The starting design is a 70-residue helical minibinder that lays its first and third helices against an LppP/LprE family lipoprotein from Nocardia. All structures and binding effects described here are computed, not measured.

Target sequence: MEVVPGKPWKWALPAVGANPTVNSICSGLSAALISIEGATASSPMQVLLFHRGGYVGTAEPTWNSFISTDPAHTTDDSVGLKYKVVGSCDACADGTFYCVQYRWDGAKVVTSGRPPRIIGTTVEPGSTKC

Starting binder sequence: PSDAELQRGLREAFVDLFRQQAPGASPRDVRRFERDAARTLRRAFRRREPNVMQKLAELLNRRLEELAAR

Predicted starting complex, target first:
Amino acid sequence: MEVVPGKPWKWALPAVGANPTVNSICSGLSAALISIEGATASSPMQVLLFHRGGYVGTAEPTWNSFISTDPAHTTDDSVGLKYKVVGSCDACADGTFYCVQYRWDGAKVVTSGRPPRIIGTTVEPGSTKC
Amino acid sequence: PSDAELQRGLREAFVDLFRQQAPGASPRDVRRFERDAARTLRRAFRRREPNVMQKLAELLNRRLEELAAR
Repeated sequence: MEVVPGKPWKWALPAVGANPTVNSICSGLSAALISIEGATASSPMQVLLFHRGGYVGTAEPTWNSFISTDPAHTTDDSVGLKYKVVGSCDACADGTFYCVQYRWDGAKVVTSGRPPRIIGTTVEPGSTKC
Repeated sequence: PSDAELQRGLREAFVDLFRQQAPGASPRDVRRFERDAARTLRRAFRRREPNVMQKLAELLNRRLEELAAR
């Protein structure tokens, strides 16, 4: 299955300037972000979650773009992320951010919030503006 | 976590990505990818190589390309 229909992508860590991780791998919850070769902020990304070094799944079942960290909602056992719906342009200040927090509850990841979803050419907004 | 635990975690993560990107892959293809990822991880940890995640991404790409060519 392709990440984007009709366009097979090659996965890669972000090449420059991005911090590909949230929290230490030893943390109660940590994340590694992976994207594609030549990625920009608009490129597809997946977020891999780990509990004390053990893999516990992807943050969301499908890829997203414009993912950034949310330190205000990140602790040893939680990972905060911001998902952006662009406004007038990719870098423009009129974009909207949606916050989602992933937390290890002792047995599994519990998610607070819902990211925006891309459905064909339509972007369904997320649940929690921040 | 120990080196073995980290290797297991990274291996499982990349197997998950492989399954997501190649949902039609046979169990044999998945086992082959898992073995290759394990070998890559053992070598990288033994040699203290940087960029372990990048090496796994390169392996993932090669195996996906091979499946697409069949």

Helix 1 of the binder covers a largely hydrophobic surface formed by the target's strand residues Ile34, Leu48, Phe50 and Tyr55. Helix 3 runs beside the target loop that carries Lys10, Trp11 and Leu13.

The first mutant combines E12D and A57F. Binder Glu12, in helix 1, rests on target Tyr55, while Ala57, in helix 3, grazes target Trp11, Ala12 and Ile34. Once these replacements are made, binding is expected to stay about level with the starting design, which is retained. Asp12 keeps the tyrosine contact, and Phe57 lies against target Trp11, Ala12, Leu13 and Ile34. The contacts do not explain why this fuller packing brings no net gain.

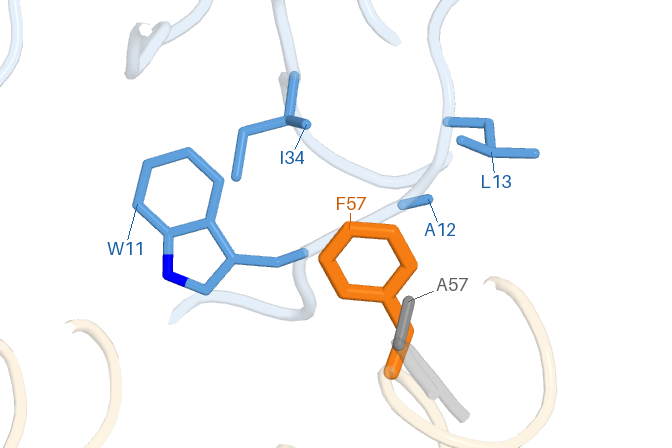
A57F is shown with the old side chain in gray, the new one in orange, and target Trp11, Ala12, Leu13 and Ile34 in blue. Throughout, dashed lines are the polar contacts of just the one model drawn; the text follows the consensus of the predictions, so the two can differ.

L17Q and A22G alter binder Leu17, which reaches from helix 1 to target Ile34 and Leu48, and a loop alanine that brushes target Met1. Against the best design so far, this mutant is at a predicted disadvantage. No reliable bound arrangement emerges, plausibly because a polar amide suits those aliphatic partners poorly.

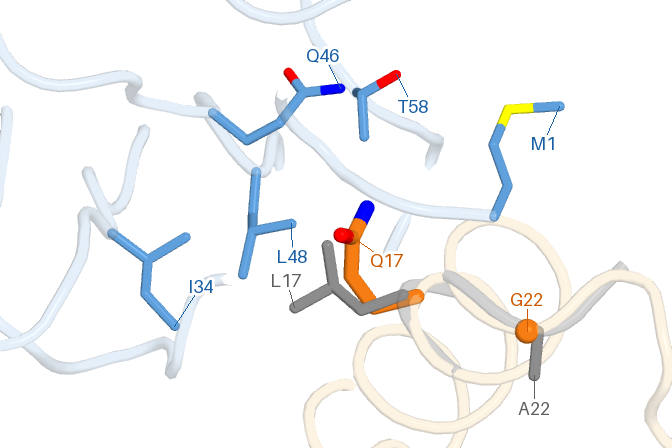
L17Q and A22G are overlaid on the earlier pose, near target Met1, Ile34 and Leu48.

A13I and A57V put branched side chains in place of binder Ala13, which faces target Leu48, Phe50 and Tyr55 from helix 1, and the lightly engaged Ala57. In the prediction, the pair seems to hurt binding. The binder's placement becomes uncertain, and crowding at position 13 is one possible cause.

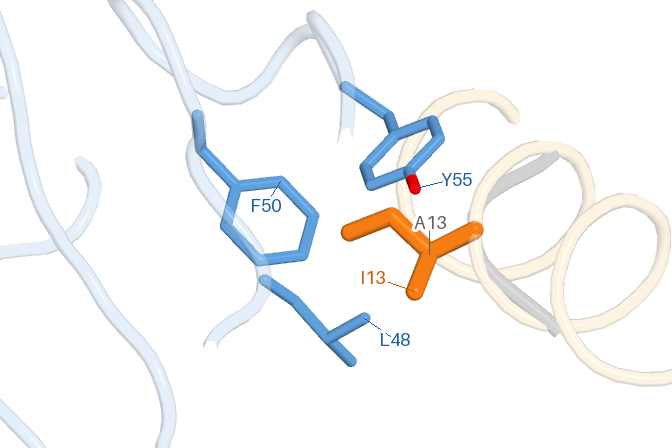
A13I is overlaid on the earlier pose, facing target Leu48, Phe50 and Tyr55.

E12R reverses the binder's charge beside target Tyr55, and A57E adds a carboxylate where alanine skims target Trp11, Ala12 and Ile34. What happens to predicted binding is that it goes down. The complex is poorly defined; a charge at position 57 may be costly to strip of water among nonpolar neighbors.

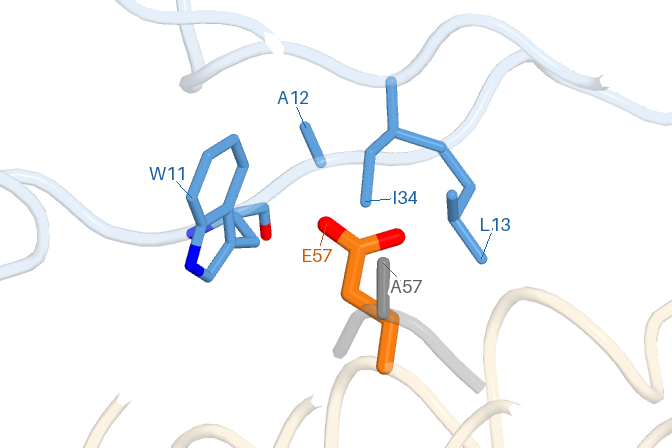
A57E appears with target Trp11, Ala12, Leu13 and Ile34.

D16N and Q21H change polar residues of helix 1. Binder Asp16 hydrogen-bonds to target Tyr55, and Gln21 to target Trp11 and, backbone to backbone, Met1. By computation, the mutant should bind less avidly than the best design so far. It finds no clear docking position, perhaps because the altered donors and acceptors match the target less well.

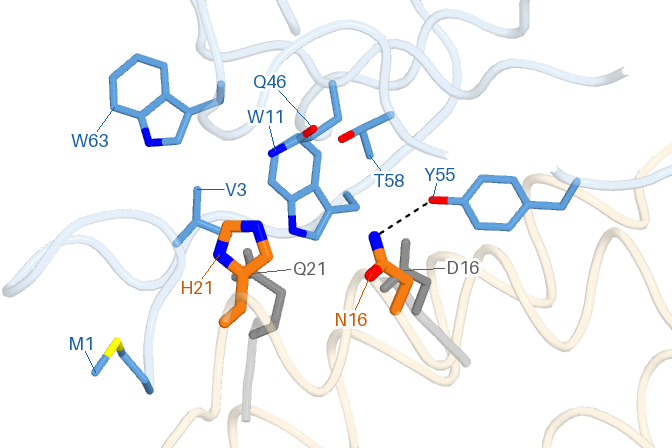
Q21H and D16N are drawn with target Met1, Trp11 and Tyr55.

L6Q, also paired with D16N, replaces the helix 1 leucine that leans on target Ile25. With both in place, binding is expected to decrease relative to the best design so far. New contacts cannot be assigned. Both Asn16 mutants fare poorly, hinting that target Tyr55 prefers a carboxylate partner, though the lost leucine could also account for this result.

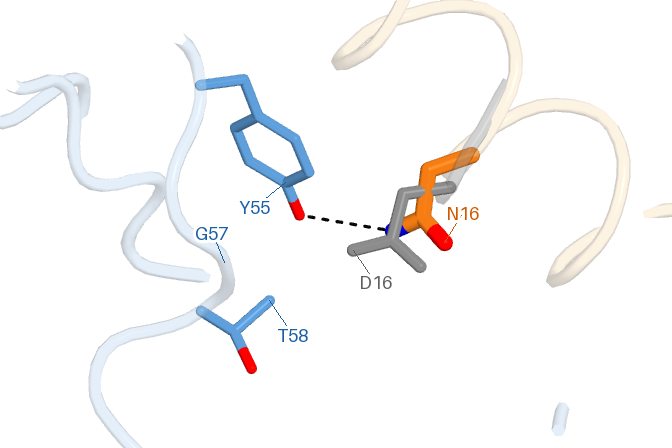
D16N is shown beside target Tyr55, Gly57 and Thr58.

M53W and A57F put aromatic rings on helix 3, where binder Met53 touches target Leu13 and Ala57 makes only glancing contact. Set against the best design so far, the mutant has a large predicted advantage, and both replacements are carried forward. Trp53 keeps target Leu13 and extends to Ala32, Leu48 and Phe50, while Phe57 covers target Trp11, Ala12, Leu13 and Ile34. The rings probably fill hydrophobic space between the target's loop and strands. Since A57F brings no gain alongside E12D, the tryptophan may be decisive, but the rings could also depend on each other.

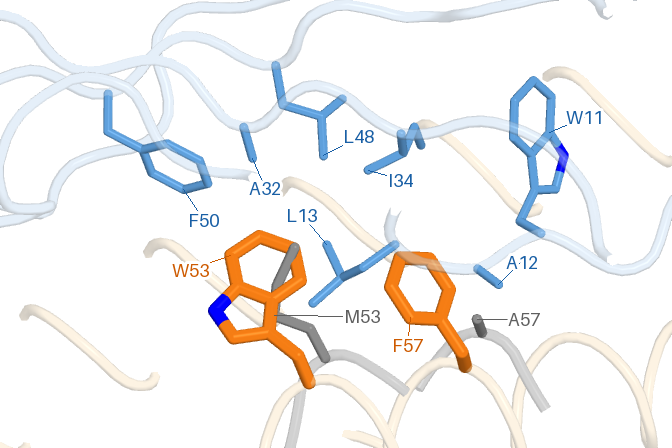
M53W and A57F appear among target Trp11, Leu13, Ala32, Ile34, Leu48 and Phe50.

On this new background come P1F and A13W. The binder's N-terminal Pro1 nestles against target Cys26, Arg52 and Gly53, and its Ala13 now meets target Phe50 and Tyr55. As modelled, these replacements seem to hurt binding badly. No dependable complex results, and an indole at position 13 may be too bulky to let the helix lie flat.

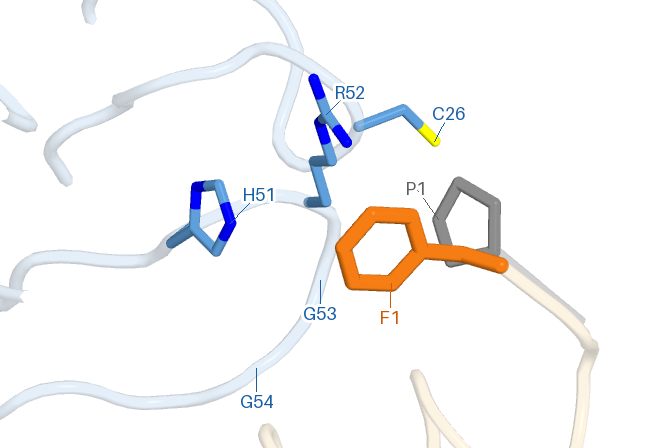
P1F is overlaid on the earlier pose, near target Cys26, Arg52 and Gly53.

A13V enlarges the binder alanine facing target Phe50 and Tyr55, while L17S shortens the leucine on target Ile34 and Leu48. Predicted binding goes down sharply. The binder has no settled position, possibly because valine crowds one site while serine leaves the other uncovered.

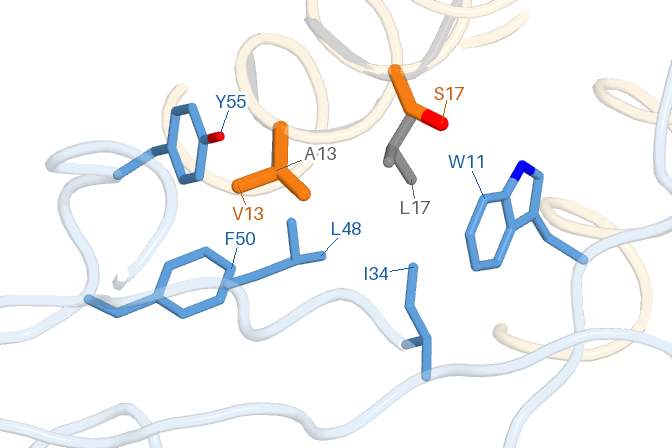
A13V and L17S are overlaid on the earlier pose, with target Ile34, Leu48, Phe50 and Tyr55.

G9W and Q20W add tryptophans to helix 1. Binder Gly9 lies just within reach of target Phe50 and Gly53 through Tyr55, and Gln20 hydrogen-bonds to target Gln46. This mutant is predicted to bind far less avidly than the best design so far. Its docking is unresolved; there may be no room for a ring at position 9, and the glutamine's hydrogen bond is presumably lost.

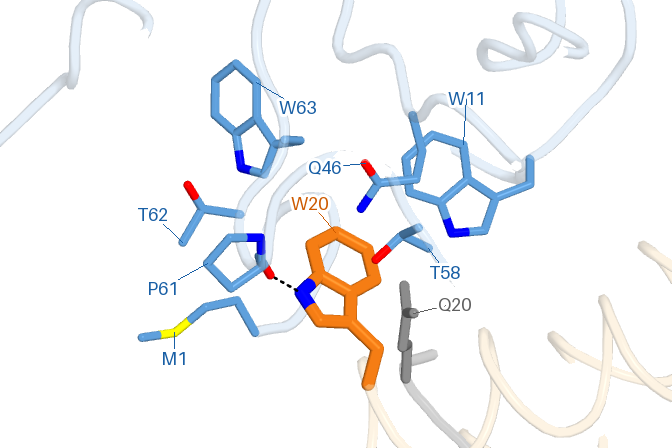
Q20W is shown near target Trp11, Gln46, Thr58 and Trp63.

P1L replaces the proline beside target Cys26, Arg52 and Gly53, and W53E the tryptophan spanning target Leu13, Ala32, Leu48 and Phe50. Once both are introduced, binding is expected to fall far below that of the best design so far. No trustworthy arrangement is found, as might follow from offering a charge to a hydrophobic patch.

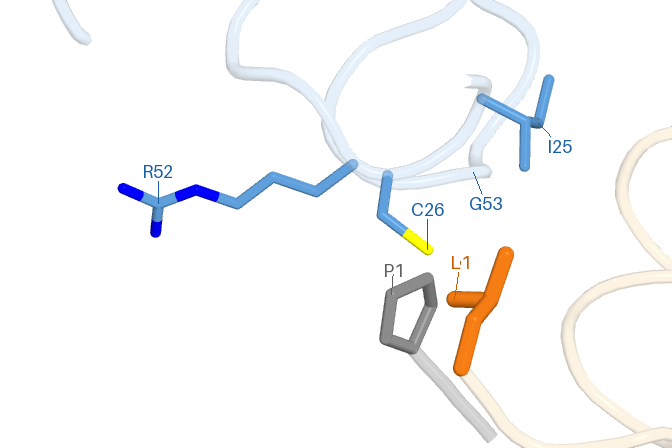
P1L appears with target Ile25, Cys26, Arg52 and Gly53.

P1Q and A13F change the same proline and the alanine against target Phe50 and Tyr55. Between this mutant and the best design so far, the computed advantage lies heavily with the latter. The interface is undefined. Every larger residue tried at position 13 accompanies a loss, suggesting a tight fit, although none is tested alone.

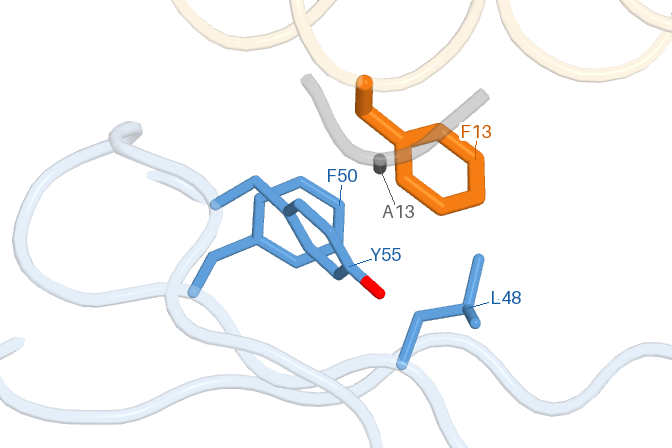
A13F is drawn with target Leu48, Phe50 and Tyr55.

L17Q and W53I alter binder residues that both touch target Leu48, from helices 1 and 3 respectively. In the calculation, the combination seems to hurt binding severely. The binder cannot be placed with confidence. Isoleucine is hydrophobic but probably lacks the indole's reach, and glutamine again puts polarity at a nonpolar site.

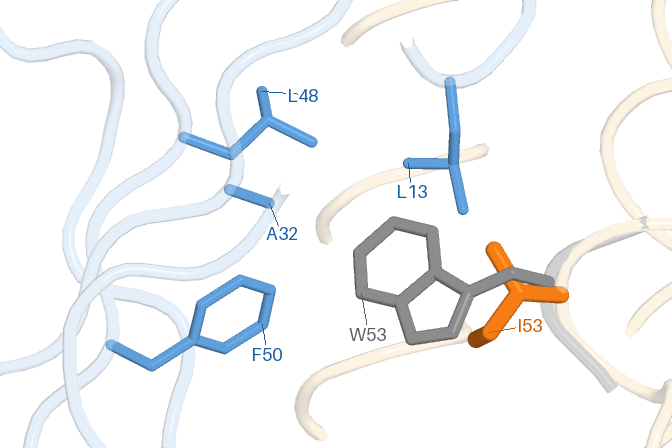
W53I is overlaid on the earlier pose, among target Leu13, Ala32, Leu48 and Phe50.

D16V replaces the aspartate hydrogen-bonded to target Tyr55, and W53F the indole lying across target Leu13, Ala32, Leu48 and Phe50. What happens to modelled binding is that it drops steeply. Val16 still touches the tyrosine, without the hydrogen bond. Phe53 keeps target Ala32 but trades the other partners for Pro20 and Thr21, while binder Leu6, Phe45 and Val52 pick up target Val22. These additions apparently fail to offset the lost hydrogen bond and strand packing.

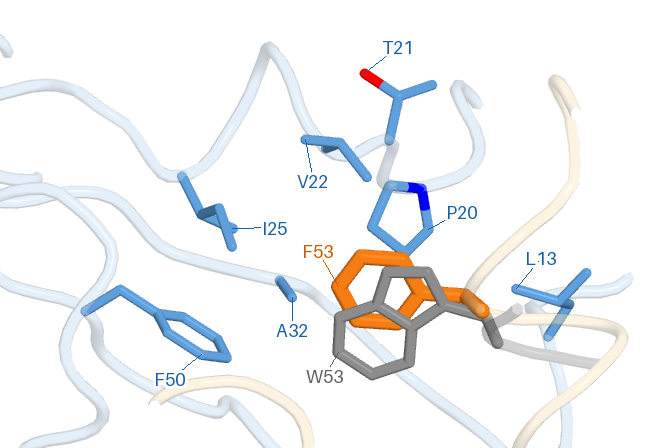
W53F is shown with target Leu13, Pro20, Thr21, Val22, Ala32 and Phe50.

L6F and L10V resize the helix 1 leucines that contact target Ile25 and Phe50, respectively. The mutant should, by prediction, bind much less avidly than the best design so far. Its bound geometry is uncertain. Both new residues are nonpolar, so shape probably matters here as well as hydrophobicity.

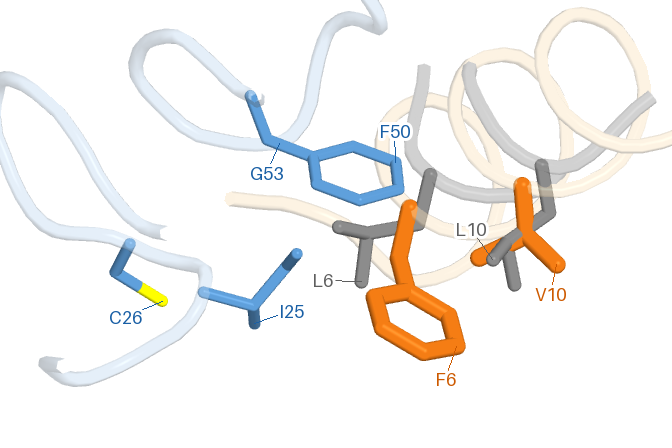
L6F and L10V appear beside target Ile25, Cys26, Phe50 and Gly53.

P1W and P23K replace binder loop prolines: Pro1 sits against target Cys26, Arg52 and Gly53, whereas Pro23 now has no lasting target contact. With this pair, binding is expected to decrease greatly relative to the best design so far. No clear complex emerges. The terminal site may favor a compact ring, though losing Pro23 could also loosen the binder's loop.

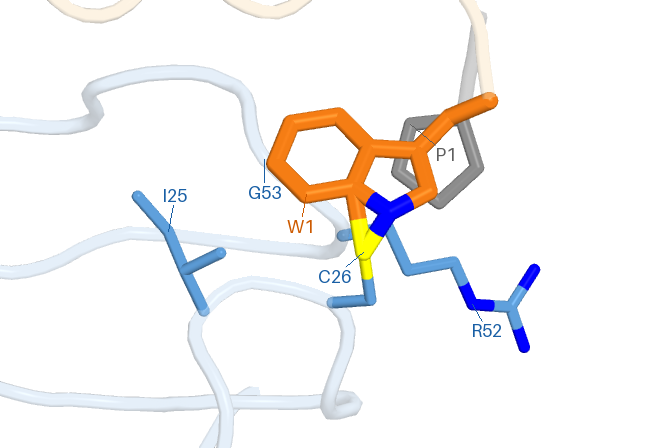
P1W is drawn with target Ile25, Cys26, Arg52 and Gly53.

P1K and L17D put charges in place of the proline next to target Arg52 and the leucine on target Ile34 and Leu48. The predicted comparison strongly favors the best design so far. The mutant lacks a convincing placement; lysine may repel the arginine, and aspartate would be costly to bury.

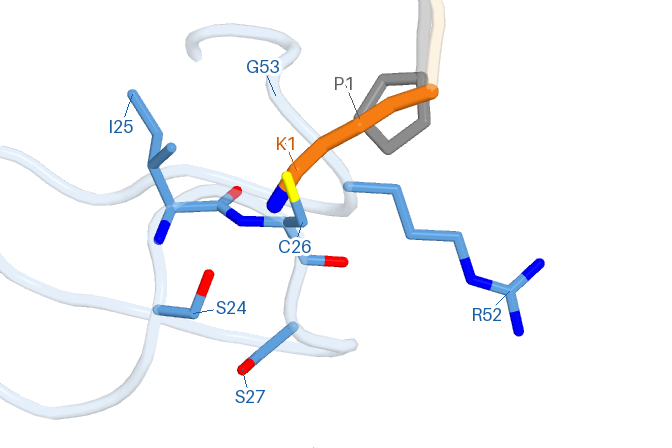
P1K is overlaid on the earlier pose, near target Cys26, Arg52 and Gly53.

E12D shortens the binder's acidic side chain on target Tyr55, and G24D changes a loop glycine with no persistent target contact. As computed, the pair seems to help binding, and both replacements are kept. Asp12 stays on the tyrosine, and Asp24 gains no steady partner. Elsewhere, binder Phe45 and Val52 meet target Val22, Trp53 exchanges target Leu13 for Pro20, and binder Leu60 leaves target Trp11. Contacts at the replaced positions do not explain the gain; a small shift in how the binder sits might.

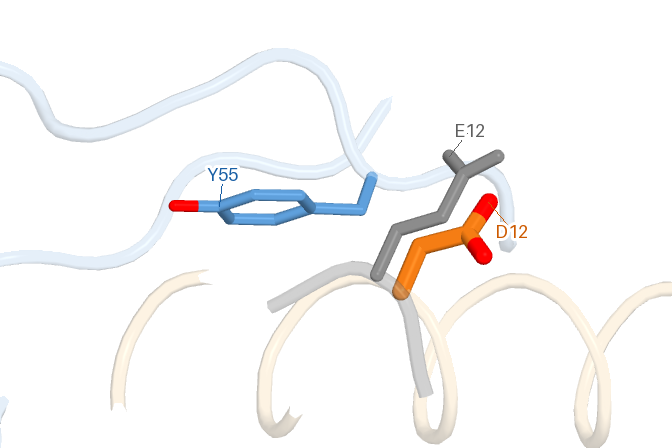
E12D is shown beside target Tyr55.

The best design overall carries E12D, G24D, M53W and A57F, and is predicted to bind far better than the start, with a well-defined interface.

Final binder sequence: PSDAELQRGLRDAFVDLFRQQAPDASPRDVRRFERDAARTLRRAFRRREPNVWQKLFELLNRRLEELAAR

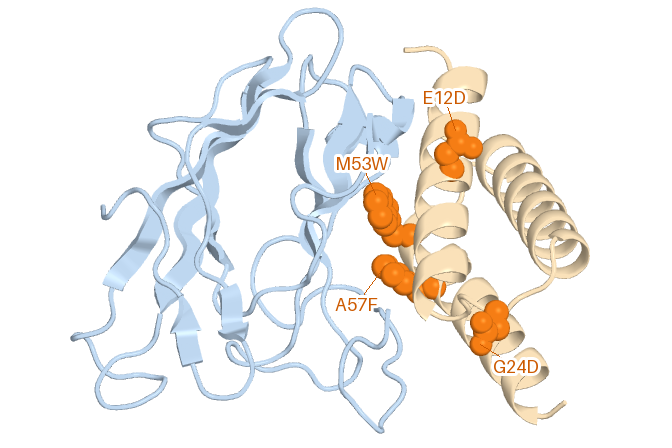
The whole final complex shows the target in pale blue, the binder in pale orange, and side chains that differ from the start as orange spheres.

For this target, the predictions favor large aromatics together on binder helix 3: tryptophan at 53, reaching target Ala32, Leu48 and Phe50 and hydrogen-bonding to the Thr21 backbone, and phenylalanine at 57, against target Trp11 through Leu13 and Ile34. Along helix 1 they favor leucines at 6, 10 and 17, small residues at 9 and 13, and an aspartate at 16 to hydrogen-bond with target Tyr55, all preceded by proline at position 1. Aspartates at 12 and 24 are favored as a pair. Polar contacts complete the modelled interface, with binder Gln21 and Asn61 bonding to the backbone of target Trp9 and Trp11, respectively, and binder Glu65 forming a salt bridge with target Lys10.

The predictions disfavor bulk at binder positions 9 and 13, polar or charged residues at 17, a carboxylate at 53 or 57, and smaller substitutes for Trp53. Because every mutant carries two replacements, each of these single-position preferences remains an inference.